# Binding the hydrophobic surface of an Actinomycetes reverse transcriptase domain protein

The surface covered by this binder combined exposed hydrophobic side chains, an open stretch of backbone and a rim of charges. It belonged to a reverse transcriptase domain-containing protein from Actinomycetes.

Target sequence, possibly one domain of the protein: MSPVNTDELELALMLARQRVLKIQTKLHRWARDDLDRRFDDLFNLVADPAFMLVAWDRVSGNKGAATAGVDRRTASSITAGQGIEAFLDELRSQVRDRSFRPLPVRERMIPKTGGALRRLGIPTVTDRVVQASLKLVLEPIFEADFLPCSYGFRPKREPPRV

Starting minibinder, 81 residues: MKILRREIAAVYRYRDEDTGTTVYEPRHYELEFNPDTMNLSLRRTAPDDDVDIDALIEAFLDSDDDDEIKMVVLEEEEVEE

Predicted structure:
């Protein structure tokens, strides 16, 4: 039986990107319509299969993708071994049953008193995918806070609102 | 049960076409995750004047991402319920 996995992956990615964009557009509009809006129930989007697939694509395409995390896996080794679909299915299951616990990465923290905080290794691919998915959810909300575009030409009239 | 709370900054990097300079503009948020309910929520918060802008820019630049908007974690805490 001839494999069509590459064409199926490309189609799945295309559909996932369309779904992600549709939802991001709604989030952006809701955030723009009410800059003080509190967003709840965002985790369902972070765990959404389309968001996780697009997040995987970003992580596997990043310049750091060849760097193994503390679990000694890379995006490439996961693709060649477990496979993308199985990996993401497992990740979603871990997230939903609360067994997921990302390893801490301290080297990105801003020290309040100075000093080095390099006690942790490179985050796992699992951590990177969850963080990338979270970023996909939050990006349209962040962008809306900078789009009071009517004030882009009004110097000093609209300080940041709380 | 512990609620994970993070204070974050979304930092926009863009080039101001009028001046030609690179601008780093932060907005502050609180991200909260309740693992018992699986509720993840985000709300905008007041600017924190105690945040060192130069340190924020350095954290932005240390990230491997090439995005114009980057999320920087300022504080983490676990709140017992």
């Amino acid at each position: 039986m001839s494999p069509v996995n590459t064409d199926e992956l490309e189609l799945a990615l295309m559909l996932a990107r369309q779904r992600v964009l549709k939802i991001q557009t709604k989030l952006h509009r809701w955030a723009r319509d009410d800059l003080d809006r509190r967003f709840d129930d965002l985790f369902n989007l972070v765990a959404d299969p389309a968001f996780m697939l697009v997040a995987w694509d970003r992580v596997s395409g990043n310049k750091g993708a060849a760097t193994a995390g503390v679990d000694r896996r890379t995006a490439s080794s996961i693709t060649a071994g477990q496979g993308i679909e199985a990996f993401l299915d497992e990740l979603r299951s871990q997230v939903r049953d609360r067994s997921f616990r990302p390893l801490p990465v301290r080297e990105r923290m801003i020290p309040k008193t100075g000093g080095a905080l390099r006690r942790l290794g490179i985050p796992t691919v699992t951590d990177r995918v969850v963080q990338a998915s979270l970023k996909l959810v939050l990006e349209p909300i962040f962008e809306a806070d900078f789009l009071p575009c009517s004030y882009g030409f009004r110097p000093k009239r609209e300080p940041p609102r709380v | 049960m512990k609620i994970l709370r993070r204070e974050i900054a979304a930092v926009y990097r863009y080039r101001d076409e009028d001046t030609g300079t690179t601008v780093y503009e932060p907005r502050h948020y609180e991200l909260e995750f309740n693992p018992d309910t699986m509720n993840l929520s985000l709300r905008r918060t007041a600017p924190d004047d105690d945040v060192d802008i130069d340190a924020l820019i350095e954290a932005f630049l240390d990230s491997d991402d090439d995005d114009e908007i980057k999320m920087v974690v300022l504080e983490e805490e676990e709140v017992e319920e």

The binder began with its four strands against the target, covering target F43, L138, I141, F142 and F146. Its third strand paired with the backbone of target F39, D41 and L42.

All structures and outcomes here were computed, with designs judged at the predicted interface rather than measured. Each trial mutated the current lead, initially the starting design, and was compared with it.

## Trial 1: Y12R and M38Q

With Y12R and M38Q, the binder was predicted to rank above the starting design, and it became the current lead. Binder position 12 lay against target F146 before and after. At position 38, glutamine kept methionine's contact with target F43 and traded contact with target R98 for a hydrogen bond to the target R96 backbone. Binder R6 also gained a hydrogen bond to the target P102 backbone. These bonds may have helped, but neither mutation was tested alone.

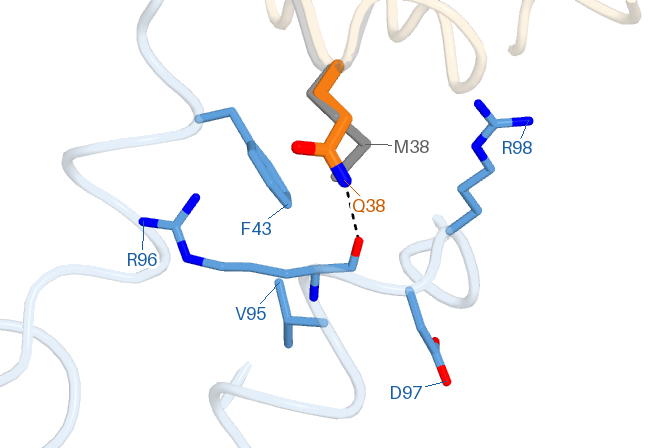
M38Q near target F43, R96 and R98, with the old side chain gray, the new one orange and target residues blue. The close-ups each come from a single predicted structure, whose polar contacts are dashed; some don't hold up in repeat predictions, and the text doesn't count them.

## Trial 2: A10V and E58V

If A10V and E58V were made, binding was predicted to be far poorer. Valine 10 touched target F142 and F146, as alanine had, while helix position 58 made no lasting target contact. Binder R6 and R27 lost hydrogen bonds to the target backbone. The larger valine may have crowded the aromatic rings, although E58V could also have been responsible.

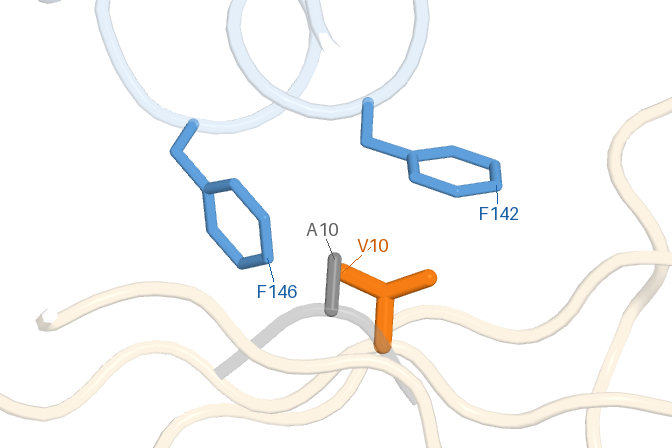
A10V beside target F142 and F146.

## Trial 3: R43E

Computed for R43E: tighter binding to the target, making this the current lead. On the binder's third strand, arginine had placed a positive charge beside target R38. Glutamate kept the contact and formed a salt bridge. Turning repulsion into attraction was the likely reason for the gain.

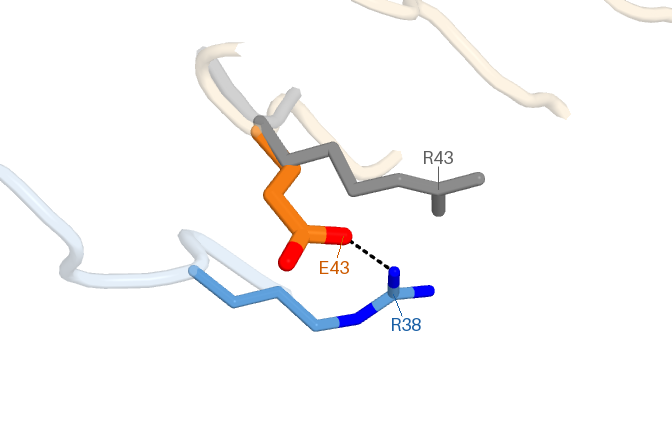
R43E beside target R38.

## Trial 4: I8Q and M71Y

I8Q and M71Y left the binder far weaker in the prediction. Binder I8 had rested on target F142, and binder M71 on target L103, K135 and F142. The variant could not be placed reliably on the target, so its contacts were unknown. Polar glutamine may have been a poor cover for an aromatic ring, but the two effects were not separated.

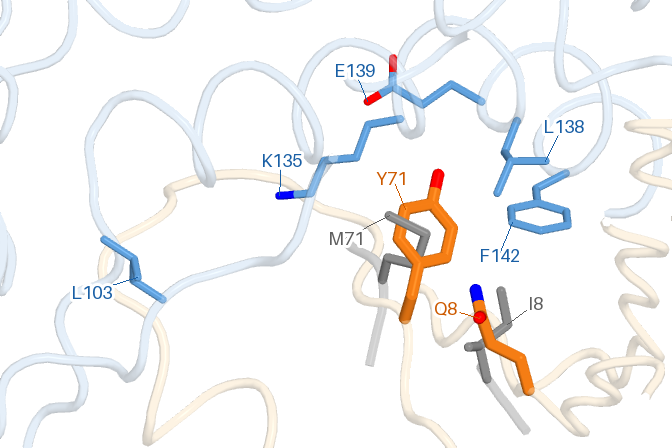
I8Q and M71Y with target L103, K135, L138, E139 and F142.

## Trial 5: A59M

A59M appeared to impair predicted binding. Neither alanine nor methionine at this helix position held a target contact. Elsewhere, the binder gained salt bridges to target K112 and lost contacts with target L103 and V105. The effect was probably indirect, perhaps through the packing of the binder's own helix.

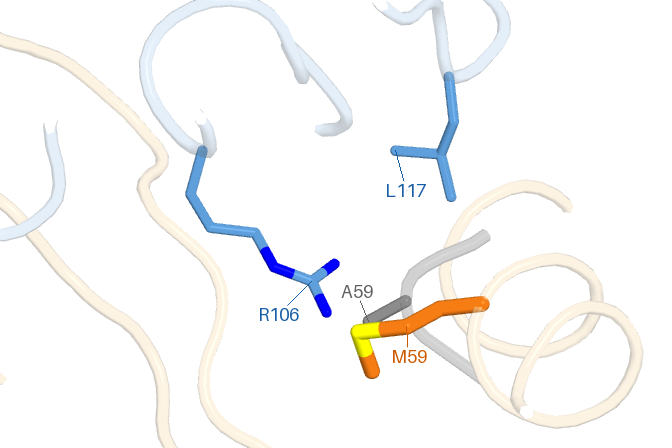
A59M with target R106 and L117.

## Trial 6: P26S and R27A

The P26S and R27A variant showed about the same predicted binding and was not kept. Binder position 26 only grazed target F146 in either form. Alanine 27 still touched F146 but lost arginine's hydrogen bond to the target D145 backbone. The binder shifted, and new bonds from its R44 to the backbone of target A31 and D34 may have compensated.

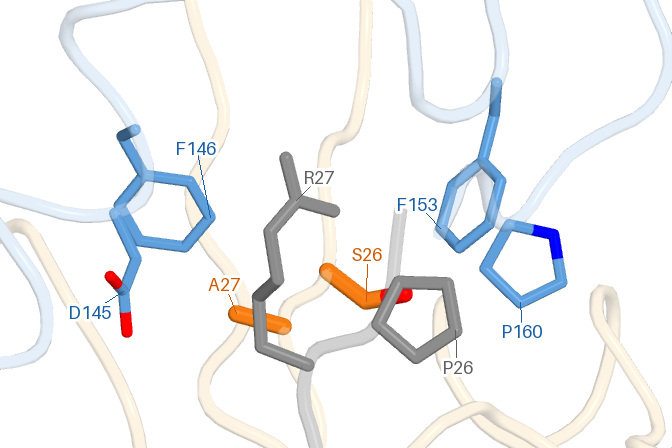
P26S and R27A with target D145, F146, F153 and P160.

## Trial 7: L40F

With L40F, the binder was predicted to rank far below the current lead. Binder L40 had nestled against target L42, F43 and F100 while forming backbone hydrogen bonds with target D41 and L42. Phenylalanine lost those bonds and the F100 contact. The ring was probably too bulky to let the two backbones meet.

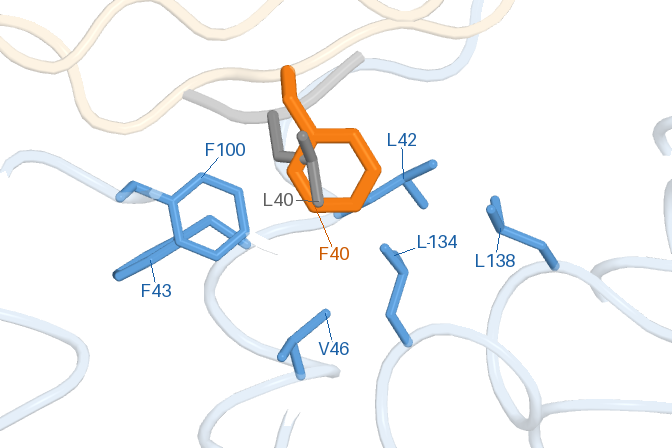
L40F among target L42, F43, V46, F100, L134 and L138.

## Trial 8: P35F

If P35F was made, binding was expected to be poorer. The binder's loop proline had accepted a backbone hydrogen bond from target R98, whereas phenylalanine only brushed target R98 and F100. Binder R6 also lost its bond to target P102. The large ring may have unsettled the loop without finding a pocket.

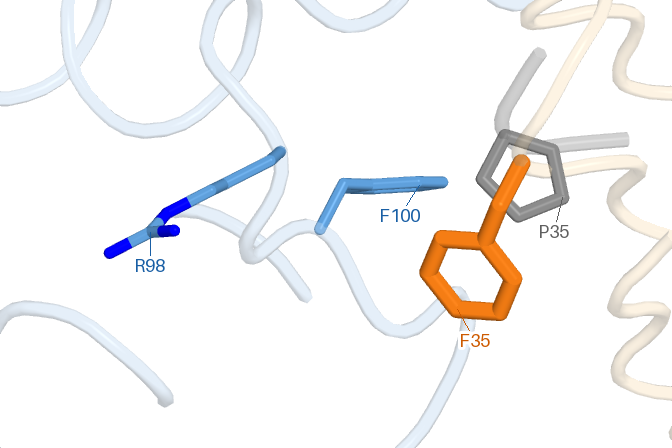
P35F near target R98 and F100.

## Trial 9: T45I and K70Q

Computed for T45I and K70Q: tighter binding, and both entered the current lead. Binder K70 had sat near the like charge of target K135, and glutamine replaced that repulsion with a hydrogen bond. Binder D65 also gained a salt bridge to K135. Loop position 45 held no target contact, but neighboring binder R44 gained backbone pairing with target R37. Either mutation could therefore have contributed.

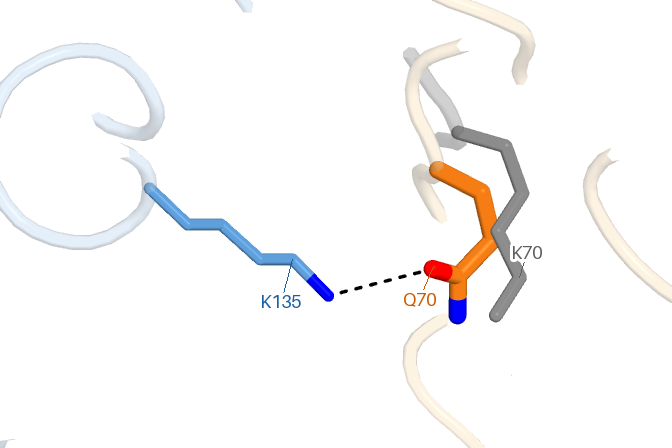
K70Q beside target K135.

## Trial 10: D54E

D54E left predicted binding about equally good and was not carried forward. This binder helix position had no persistent target contact with either residue. Lengthening an acidic side chain away from the interface evidently mattered little.

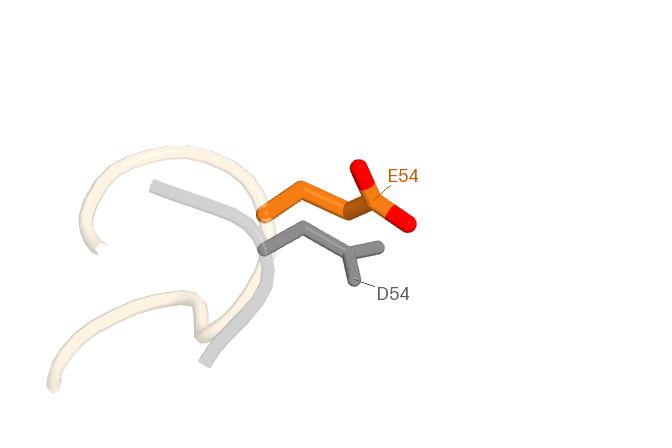
D54E, with no target residue close enough to be drawn.

## Trial 11: I69F and E78D

I69F and E78D appeared to impair binding in the model. Binder I69 had touched target F142, E143 and F146, but phenylalanine lost F142. At binder position 78, the shorter aspartate lost glutamate's salt bridge to target R101. The binder also moved. Poorer shape fit, shorter reach or both could have explained the decline.

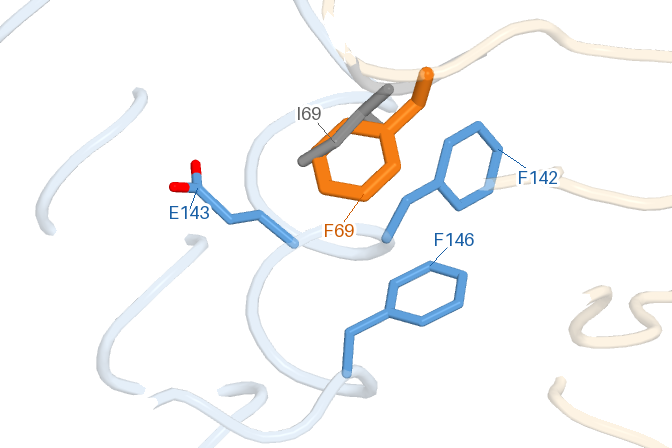
I69F beside target F142, E143 and F146.

## Trial 12: P35E

The P35E variant showed essentially unchanged predicted binding and was set aside. In this lead, binder P35 only skimmed target R98, and glutamate did the same without forming a salt bridge. Proline was thus apparently dispensable, and the earlier cost of phenylalanine may have reflected its bulk.

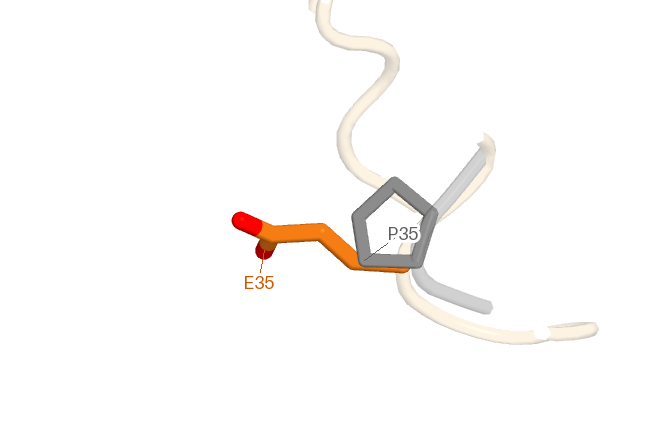
P35E, with no target residue close enough to be drawn.

## Trial 13: A55F and D64F

With A55F and D64F, the binder was predicted to rank far below the current lead. Helix position 55 made no sustained target contact, and loop position 64 lost aspartate's contact with target N62. The binder shifted, releasing its L4 and R6 from target P102. The added rings may have disturbed the binder's own structure.

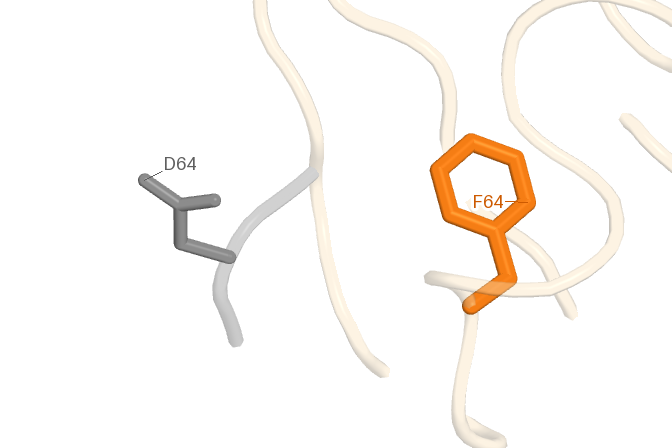
D64F, with the old binder laid onto the new pose and no target residue close enough to be drawn.

## Trial 14: D62N and D64G

If D62N and D64G were made, binding was expected to be far poorer. Binder position 62 had no stable target contact, while glycine 64 left target N62 and hardly reached target K63. The binder moved and lost the salt bridge from its D36 to target R98. Both trials replacing binder D64 fared badly in the predictions, suggesting a role for it, though each included a second mutation.

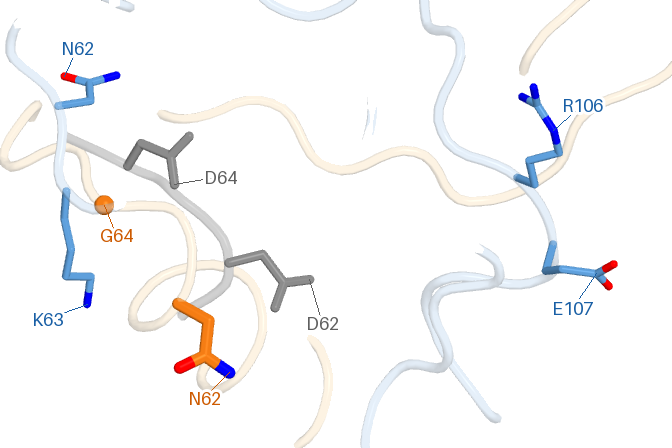
D62N and D64G with target N62, K63, R106 and E107.

## Trial 15: L40I and E76D

Computed for L40I and E76D: weaker binding. Isoleucine 40 preserved the backbone pairing but touched target P102 in place of F100. Aspartate 76 lost glutamate's contact with target V105, and the binder shifted. Together with L40F, this suggested that leucine's shape mattered, although E76D may have shared the cost.

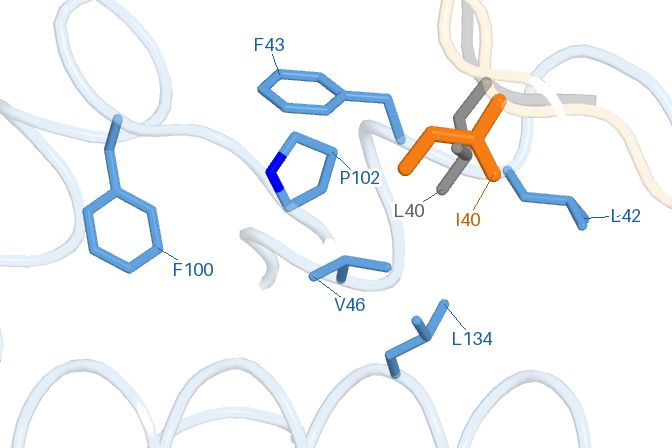
L40I among target L42, F43, V46, F100, P102 and L134.

## Trial 16: A59G

A59G left the binder far weaker by prediction. Glycine, like alanine, had no regular target contact, yet the binder moved and its R44 lost backbone pairing with target R37. Local contacts did not explain this. Glycine tends to destabilize helices, and since methionine also lowered predicted binding, alanine probably suited the binder's fold.

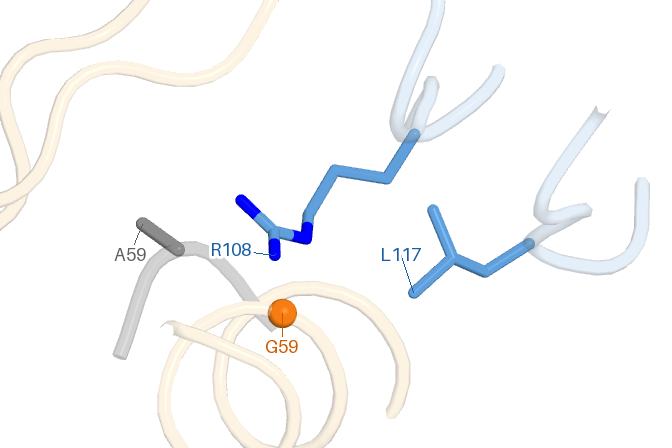
A59G with target R108 and L117.

## Trial 17: L31V and F33M

L31V and F33M appeared to impair predicted binding severely. Binder L31 had rested on target L103, which valine no longer reached. Binder F33 had spanned target F43, F100 and P102, whereas methionine kept only F43. The binder shifted as well. Both replacements were hydrophobic but smaller, so together they probably left this patch underfilled.

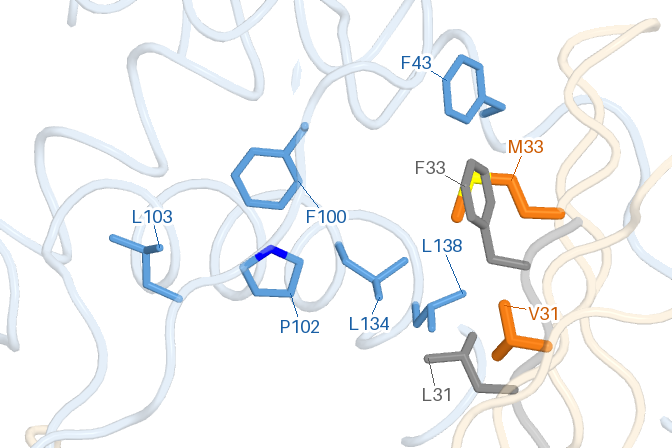
L31V and F33M among target F43, F100, P102, L103, L134 and L138.

## Trial 18: E43D and M71Y

The E43D and M71Y variant showed comparable predicted binding and was not adopted. Aspartate 43 kept the salt bridge to target R38. Tyrosine 71 stayed on target F142 and exchanged target L103 for K135 as the binder shifted. Its tolerance here pointed toward I8Q as the problem in trial 4, though the lead and partner mutation differed.

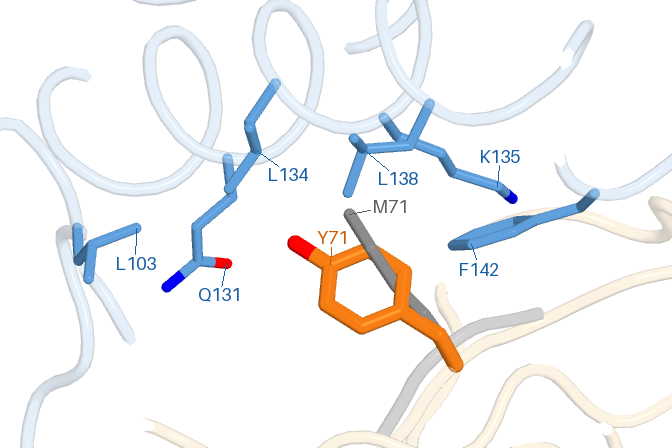
M71Y with target L103, Q131, L134, K135, L138 and F142.

## The final design

The best design came from trial 9 and carried Y12R, M38Q, R43E, T45I and K70Q. It was predicted to bind far better than the start, with a confidently modelled interface.

Final sequence: MKILRREIAAVRRYRDEDTGTTVYEPRHYELEFNPDTQNLSLERIAPDDDVDIDALIEAFLDSDDDDEIQMVVLEEEEVEE

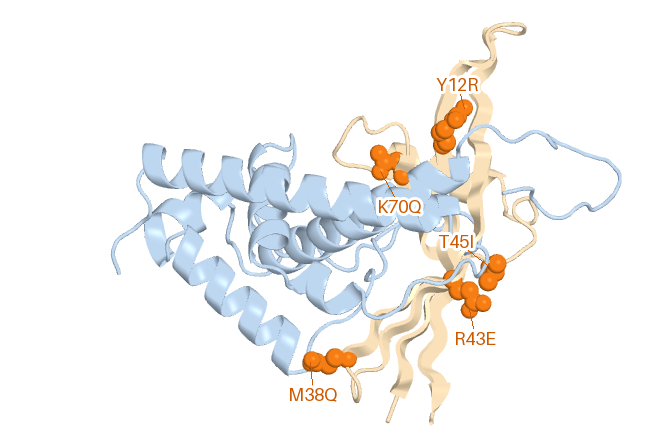
The final complex, with the target pale blue, the binder pale orange and side chains that differ from the start as orange spheres.

## What this target wanted from a binder

The predictions favored a binder strand paired with the target backbone through positions 40, 42 and 44, supported by closely fitted hydrophobic side chains. Binder L40 and F33 covered target F43 and F100, binder L31 met target L103, and binder L42 met target L138 and I141. Around target F142, the favored set was binder I8, A10, Y29 and I69, with methionine or possibly tyrosine at 71.

At the rim, the predictions favored an acid at binder position 43, facing target R38. The best design also offered glutamines at 38 and 70 for hydrogen bonds to the target R96 backbone and K135, and a long acid at 78 for target R101.

The predictions argued against positive charge beside target R38 and probably K135, aromatic bulk at binder positions 35 and 40, and shrinking binder L31 and F33 together. They also favored retaining binder A59 and, less certainly, D64, a reminder that residues with little or no target contact could still matter.